The target is a member of the universal stress protein family from a Pseudonocardia species, and the sequence shown may be a single domain of it.

Target sequence: MQDVGRSIVVGVDGSESSLGAVRRAAAEARRRGSGPRLVDVLGWDPTPRVGSIVPDQHAFHESLVRLADRHLDAAVEVARVVAPDVGIDRANRDGCPGPVLADESTRAEMLVLGNRGHGGFVGLPAVPSR

Starting minibinder sequence: PPPFDPEAAVAEYRPYLPPEGQRDLERALEVFRELQPRLERLVREGGLTQAQANRFFRPGFFFLREHLGRIPIENLLEVFRDQVEEVLQ

Co-folded model of the target and the binder:
Amino acid sequence: MQDVGRSIVVGVDGSESSLGAVRRAAAEARRRGSGPRLVDVLGWDPTPRVGSIVPDQHAFHESLVRLADRHLDAAVEVARVVAPDVGIDRANRDGCPGPVLADESTRAEMLVLGNRGHGGFVGLPAVPSR
Amino acid sequence: PPPFDPEAAVAEYRPYLPPEGQRDLERALEVFRELQPRLERLVREGGLTQAQANRFFRPGFFFLREHLGRIPIENLLEVFRDQVEEVLQ
């Protein structure tokens, strides 16, 4: 029997605005008896455009993954301070932030966004999973 | 091979970008200008070949071109700095 306490998704991008969103997501998840899901969308498109020459893409992608994991590590620590007793889920994902976070929100109880720091996604309410 | 010329690469591409893309390219140029002399010094000292040094700039430029507006420019530049610093150590 699946619980209706699905995750509260929050975007992480390394900015202070996104860490503020993480705090809010963690606090809300704690109140609802669910957990935060921290998602760092890399902005990486693995499909080269026609006519592109992109040598050594793997090295740059690996470095983006490592950076995302550092940003997620920091965000997890912020979430643990706010909500020490809830499970924290994390992921880095390829693709564009808008479409990826929209996809994440279809299975989330709530989507929390930061301010418009690094071209962030301001004020979009999550679709409640109920 | 000749040293990668980020000024020439940007000049060819800049007129076709919207203003925010042009600002991102200028940010990238600042970082390239900061790091390139350090890599070229290593080439002169025999610690890298010119082809190895160019590999840090050429993929970064194509990556910027392909992902402009999708990846925060500061994240791209931080990755680029990290890759260069690893070689310089």

The structures here are computed rather than measured, so every effect on binding is a prediction.

## Mutant 1: helix 4

Q83H/E86R is more likely to bind than the starting design, by the model, and becomes the parent. Binder His83 still rests against target Phe60 but loses the hydrogen bond Gln83 made to target Ser63. A flat imidazole ring may suit that aromatic neighbor. Binder Glu86 had no steady contact, while Arg86 sits near target Arg66, a pairing of like charges that hardly explains a gain. Elsewhere, binder Asn75 gains a hydrogen bond to the backbone of target Asp13, and binder Arg70 leaves target Gly43 and Cys96.

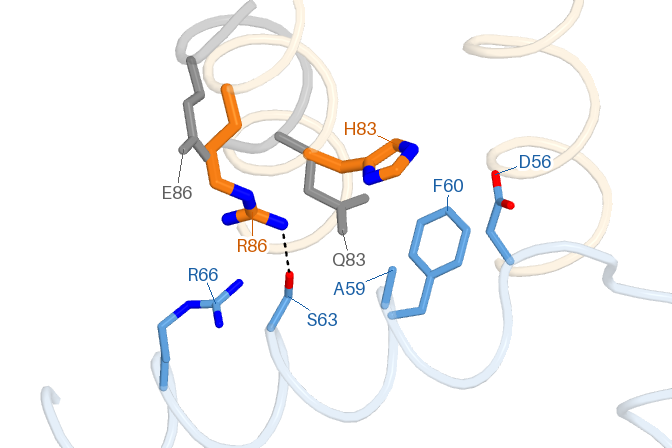
Q83H/E86R near target Phe60, Ser63 and Arg66, with old side chains in gray, new ones in orange and target residues in blue. Each close-up shows one of several predicted models, with close polar atoms joined by dashes; some don't hold up in repeat predictions, and the text doesn't count them.

## Mutant 2: helix 3

P59G/E66L is less likely to bind by the model, so the parent stays. In the parent, binder Pro59 lies against target Pro55 and Phe60, and binder Glu66 only grazes target Val54. Glycine removes a nonpolar ring and adds flexibility, while leucine removes a charge. The mutant cannot be placed confidently on the target, so neither edit can be blamed individually.

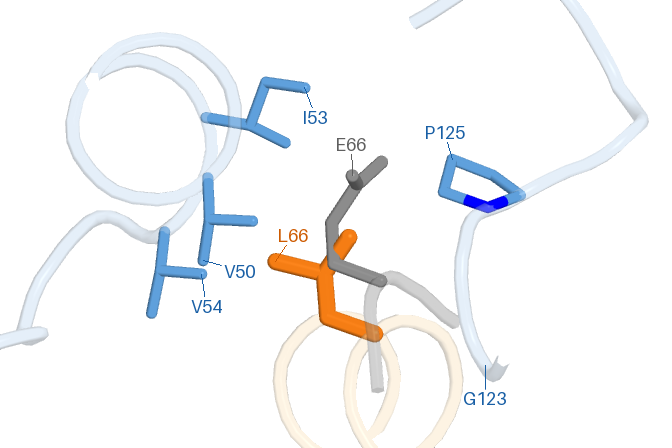
The E66L edit near target Val50, Ile53 and Val54.

## Mutant 3: helix 3 and the following loop

The model rates F63T/R70I far less likely to bind, and it is dropped. In the parent, binder Phe63 fits against target Trp44, Phe60 and Leu64, and the binder's loop residue Arg70 leans on target Asp45. No reliable pose emerges for the mutant. Small, polar threonine probably cannot cover the hydrophobic patch as phenylalanine does, though the loop edit may contribute.

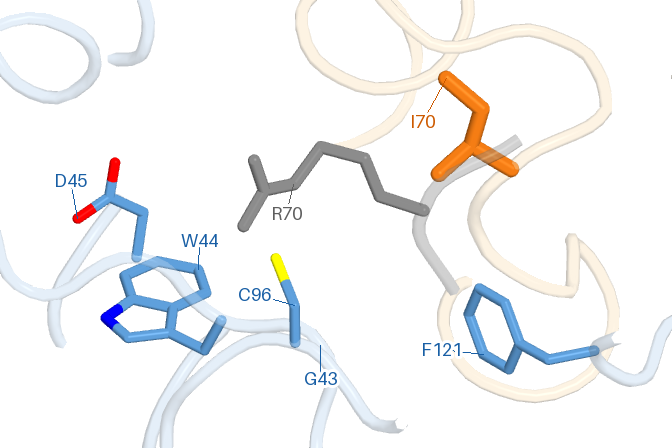
R70I near target Gly43, Trp44 and Asp45, with the mutant laid onto the parent's pose.

## Mutant 4: positions 67 and 78

H67K/E78R is also far less likely to bind, by the model, and is not kept. In the parent, His67 on helix 3 contacts target Trp44, while Glu78 on helix 4 touches target Leu67 and forms a salt bridge with target Arg70. The mutant's placement is uncertain, but the chemistry suggests two costs: a ring is lost beside the tryptophan, and an attraction to the arginine becomes a repulsion.

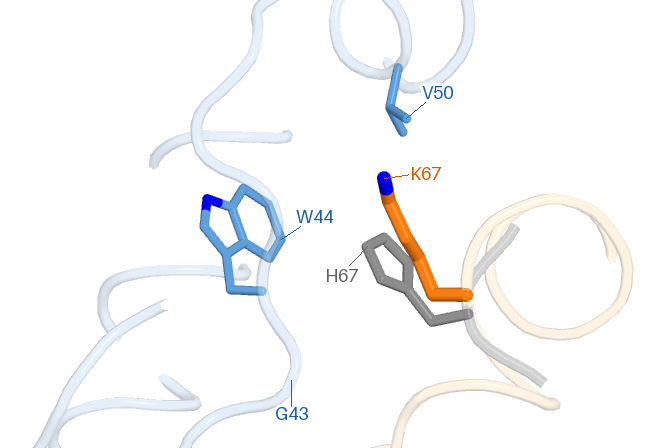
H67K near target Gly43, Trp44 and Val50, with the mutant laid onto the parent's pose.

## Mutant 5: across the helix 3 to helix 4 turn

With E66L/G69I/N75L/H83Y, predicted binding becomes far less likely, and the parent stands. Binder Glu66 and Gly69 only brush target Val54 and Phe121, respectively. The other edits alter firmer contacts: binder Asn75 hydrogen-bonds to the backbone of target Asp13 and touches Leu67, and binder His83 meets target Phe60. Leucine cannot make that hydrogen bond, and tyrosine needs more room than histidine. Without a dependable pose, these remain possible causes only.

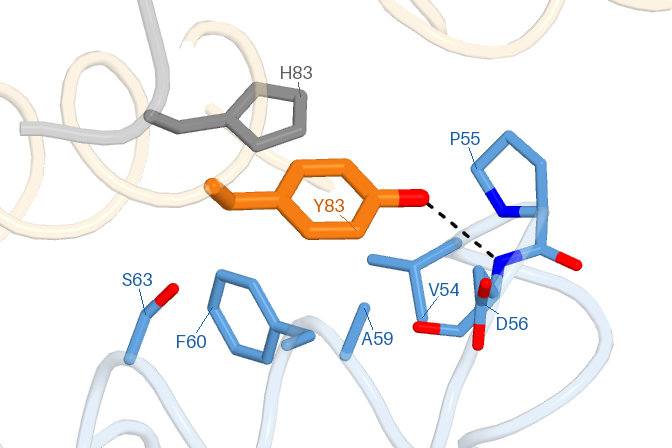
H83Y near target Asp56, Ala59, Phe60 and Ser63.

## Mutant 6: two binder arginines

R55K/R70L comes out less likely to bind in the model and is set aside. Binder Arg55, on helix 3, has no steady target contact in the parent, and lysine preserves its charge. Leucine at 70 removes a positive charge beside target Asp45. That looks like the bigger change, but the mutant has no trustworthy pose to confirm it.

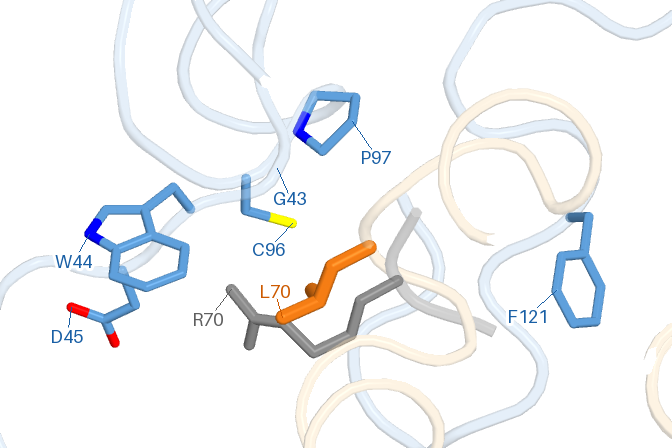
R70L near target Gly43, Asp45, Cys96 and Pro97.

## Mutant 7: the loop and helix 4

By the model, R70Q/I73L/H83Q is less likely to bind, leaving the parent unchanged. Glutamine at binder position 70 is polar but offers no charge to target Asp45. Binder Ile73 has no lasting target contact, and H83Q restores the starting residue beside target Phe60. The model finds no convincing arrangement, so the effects cannot be separated.

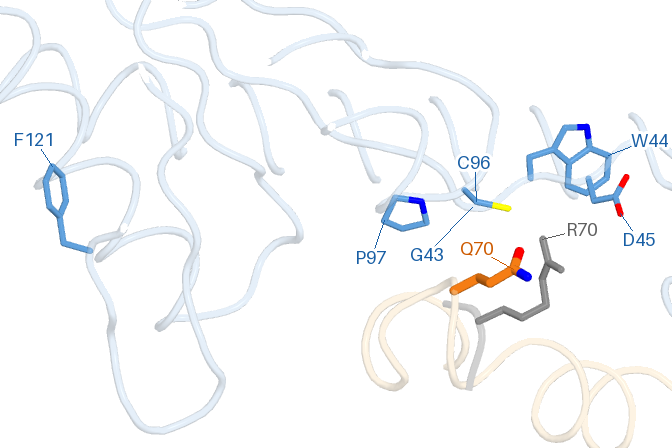
R70Q near target Gly43, Trp44, Asp45 and Cys96.

## Mutant 8: helices 2 and 4

E20V/V79W is far less likely to bind, by the model, and is discarded. Binder Glu20 makes no steady contact in this parent, whereas Val79 nestles against Ser63, Leu64 and Leu67 on a target helix. The mutant has no settled pose. Tryptophan is plausibly too large for a spot where compact valine lets the helices lie close.

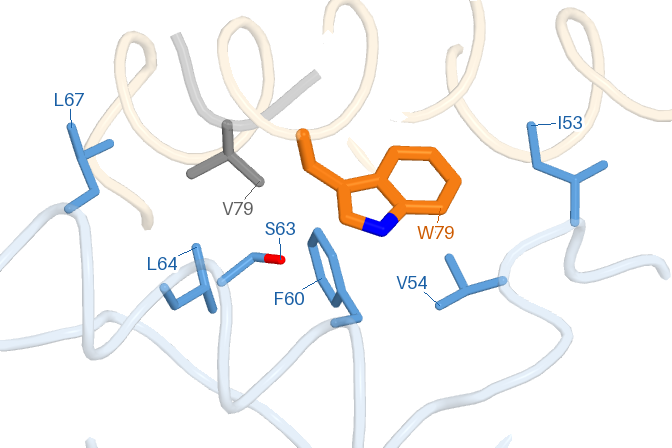
V79W near target Phe60, Ser63, Leu64 and Leu67.

## Mutant 9: positions 70, 73 and 75

The model makes R70N/I73L/N75D far less likely to bind, so the parent remains. Binder position 70 loses its length and charge beside target Asp45, while position 73 has no steady contact to lose. Aspartate at 75 lacks the amide donor that likely supports the bond to the backbone of target Asp13, and it brings an acid near an acid. This reading is tentative, since the mutant's pose is unresolved.

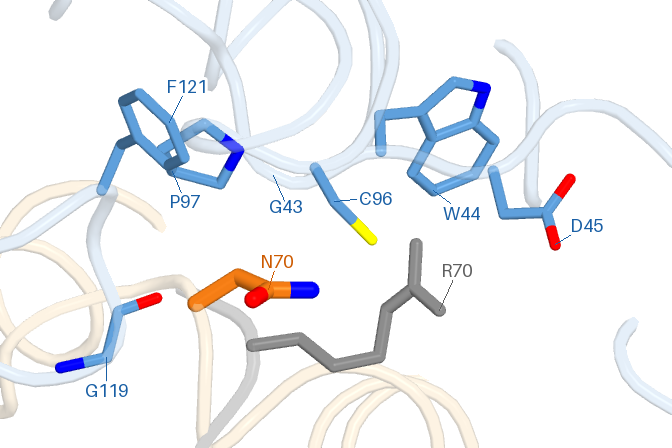
R70N near target Gly43, Asp45, Cys96 and Pro97.

## Mutant 10: helices 1 and 3

E7D/Q52R/P59G is more likely to bind, by the model, and takes over as the parent. Binder positions 7 and 52 have no steady target contact before or after. Binder Gly59 only skims target Val54, Pro55 and Phe60, where proline sat firmly against the latter two. The contacts do not explain the gain, but they show that the proline's packing is dispensable here, even though P59G also appears in mutant 2.

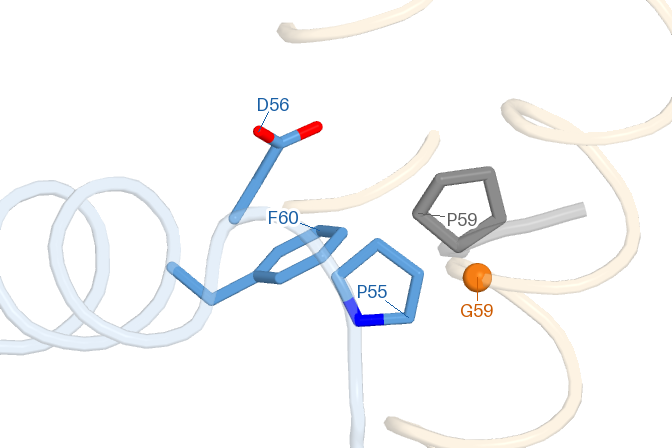
P59G near target Pro55, Asp56 and Phe60.

## Mutant 11: helices 2 and 3

R44A/F56V is rated more likely to bind by the model and is carried forward. Binder position 44 stays clear of the target, and Val56 lightly touches target Asp56 and Phe60, where phenylalanine had no steady contact. Elsewhere, binder Phe62 gains contact with target Pro55, Asp82 with target Ser63, and His83 forms a hydrogen bond to target Asp56. Binder Phe63 loses target Leu64. The smaller residue at 56 may let the binder settle differently, though it is not tested alone.

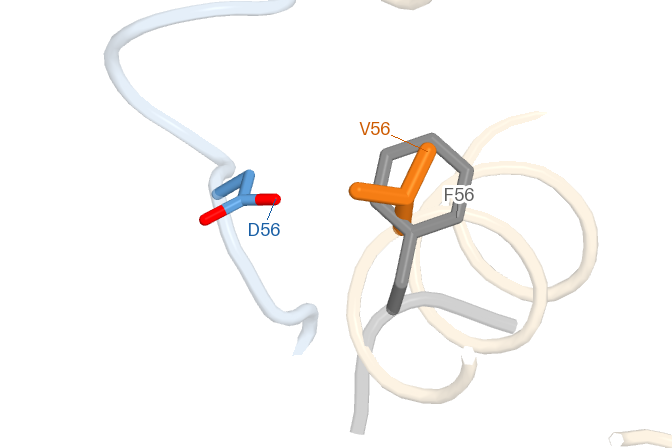
F56V near target Asp56.

## Mutant 12: helix 1, helix 3 and the loop

E12R/F62L/R70L is about as likely to bind as the parent, by the model, and is not adopted. Binder position 12 trades contact with target Val127 for a hydrogen bond to the backbone of target Arg130. Binder Leu62 keeps target Val54 but loses the phenylalanine's contacts with Pro55 and Arg130. Binder Leu70 just reaches target Gly43, Cys96 and Pro97, giving up contact with Asp45 while removing a like-charge approach to Arg49. Gains and losses may cancel, and arginine at 70 is evidently replaceable in this setting.

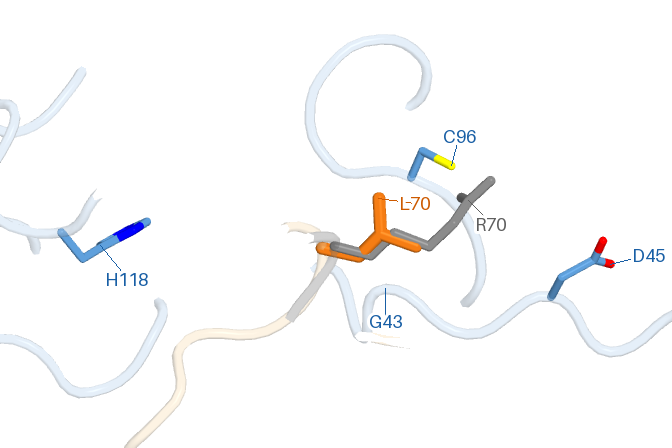
R70L near target Gly43, Asp45, Cys96 and His118.

## Mutant 13: positions 59, 69 and 79

For G59W/G69L/V79Y, the model says binding is far less likely, and the parent is retained. Binder Gly59 lies lightly against target Val54, Pro55 and Phe60, and Gly69 against target Gly119 and Phe121. Binder Val79 fits among target Phe60, Ser63, Leu64 and Leu67. Every edit adds bulk, and no credible pose results. Crowding is a reasonable inference, consistent with the aromatic at 79 in mutant 8.

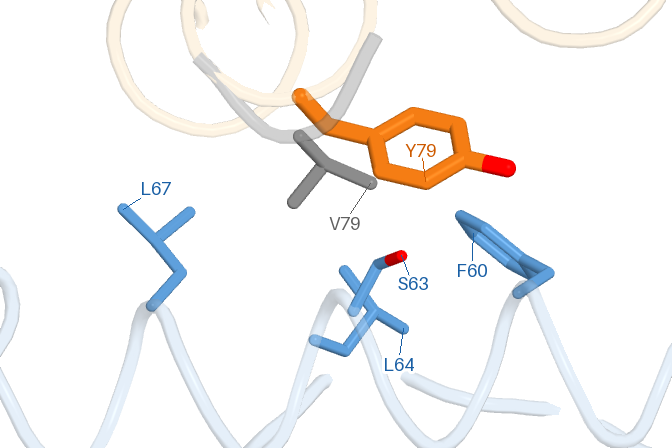
V79Y near target Phe60, Ser63, Leu64 and Leu67.

## Mutant 14: three charged positions

E66Y/R70A/R86E is far less likely to bind in the model and goes no further. Binder Glu66, which in this parent forms a salt bridge with target Arg49, becomes a tyrosine against target Val54. Binder Ala70 touches target Gly43 instead of Asp45, and Glu86 turns the like-charge pairing with target Arg66 into a salt bridge.

The pose also shifts. Binder Pro72 reaches target Asp13, but Glu20 and Leu68 lose target Phe121, and Phe62 loses target Pro55. The new salt bridge apparently cannot offset the other changes.

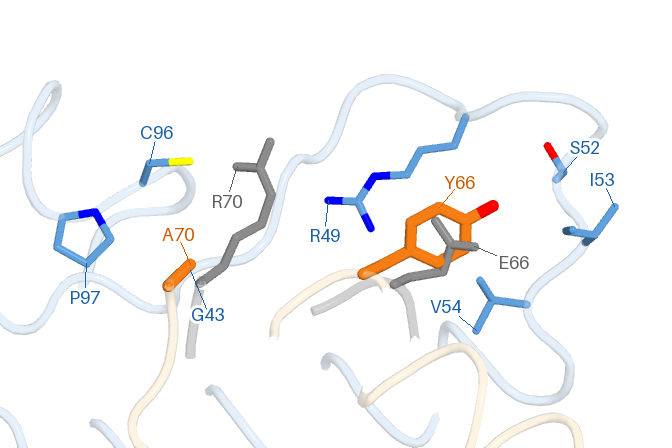
R70A and E66Y near target Gly43, Arg49, Val54 and Cys96.

## Mutant 15: two binder leucines

By the model, L35E/L64I is more likely to bind, and it becomes the parent. Neither binder position 35 on helix 2 nor position 64 on helix 3 contacts the target steadily, before or after. An effect on the binder's own fold is possible, but the contacts offer no explanation.

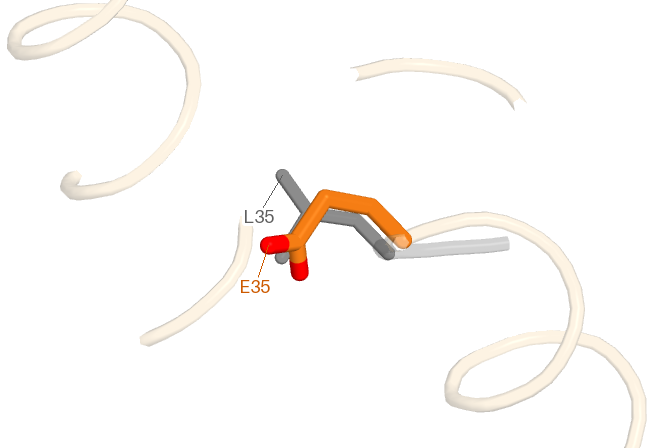
L35E, with no target residue close enough to be drawn.

## Mutant 16: helix 2 through the loop

G21Q/F57M/E66L/G69D is more likely to bind, by the model, and replaces the parent. Binder Glu66, by now only grazing target Pro48, Arg49 and Val54, becomes a leucine against target Ile53, a sensible hydrophobic match. Binder positions 21 and 69 lose their faint contacts around target Phe121, and position 57 remains without a steady partner. Binder His83 adds target Ala59, while Phe62 loses target Pro55 and Arg70 loses a hydrogen bond to the backbone of target Gly43. E66L also appears in mutants 2 and 5, so any benefit from it seems to depend on the surrounding sequence.

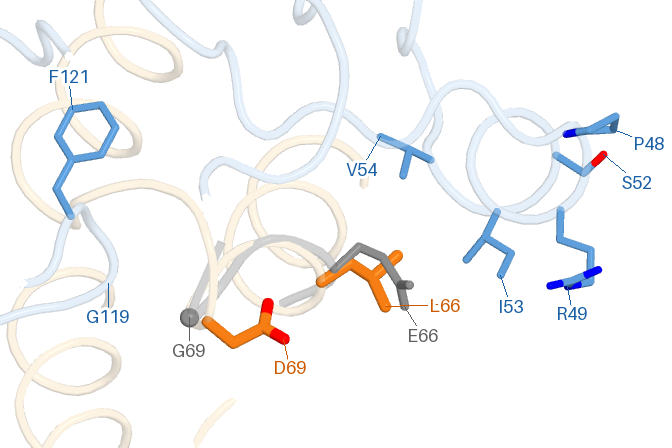
E66L and G69D near target Arg49, Ile53, Val54 and Phe121.

## Mutant 17: positions 59, 67 and 78

The model judges G59Y/H67W/E78D far less likely to bind, and the parent is kept. Tyrosine adds bulk where binder Gly59 skims target Val54, Pro55 and Phe60. Tryptophan enlarges the ring that binder His67 sets against target Trp44. Aspartate keeps the charge of binder Glu78 but may be too short to reach target Arg70 and Leu67. The mutant cannot be positioned reliably, so any of these could be responsible.

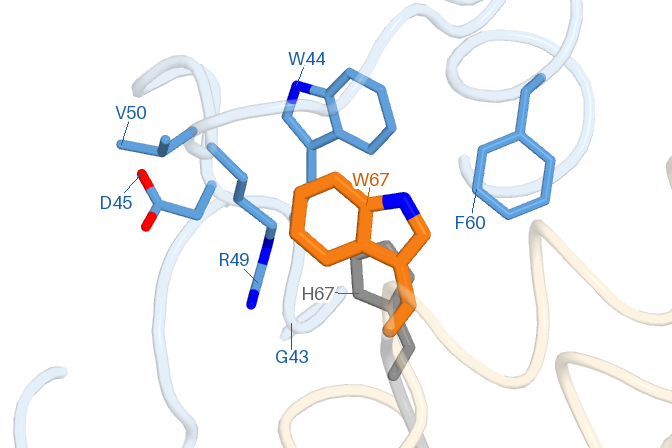
H67W near target Gly43, Trp44, Asp45 and Phe60.

## What the target wants

The best design is mutant 16, which accumulates the edits of mutants 1, 10, 11 and 15 as well as its own. By the model, it is far more likely to bind than the starting design, and its interface is predicted with confidence.

Final sequence: PPPFDPDAAVAEYRPYLPPEQQRDLERALEVFREEQPRLERLVAEGGLTQARANRVMRGGFFFIRLHLDRIPIENLLEVFRDHVERVLQ

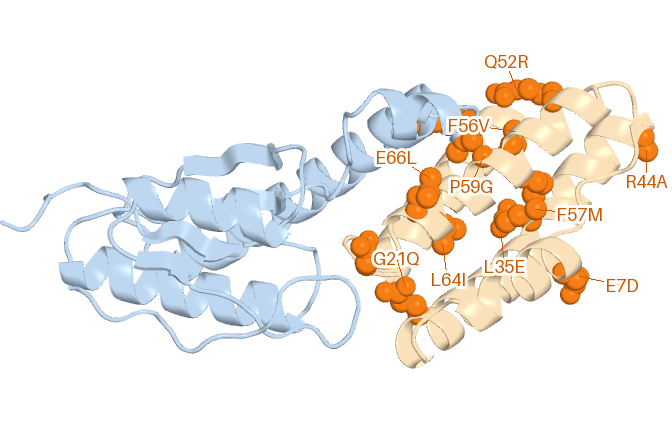
The final complex, with the target in pale blue, the binder in pale orange and side chains that differ from the start as orange spheres.

The predictions favor a hydrophobic center on target Trp44, Phe60, Leu64 and Leu67. The binder covers it with aromatic Phe63 and Phe80, a modest ring at His67, and aliphatic Ile71 and Val79. Binder Leu66 extends this surface to target Ile53.

Around that center, the predictions favor matched polar groups. Binder Asn75 hydrogen-bonds to the backbone of target Asp13, and the acids Glu78 and Asp82 pair with target Arg70 and Arg66, respectively. Target Asp56 takes a hydrogen bond from binder His83 and salt bridges from Arg52 and Arg55, which appear in the final model although neither arginine made steady contact when its position was edited. Binder Arg70, against target Gly43 and Cys96, is a reasonable default, though one mutant tolerates leucine there.

The predictions disfavor mutants with large aromatics at binder positions 59 or 79, a small polar residue at 63, or replacements at 67, 75 or 78. Every mutant combines edits, so these preferences are inferences, best checked one position at a time.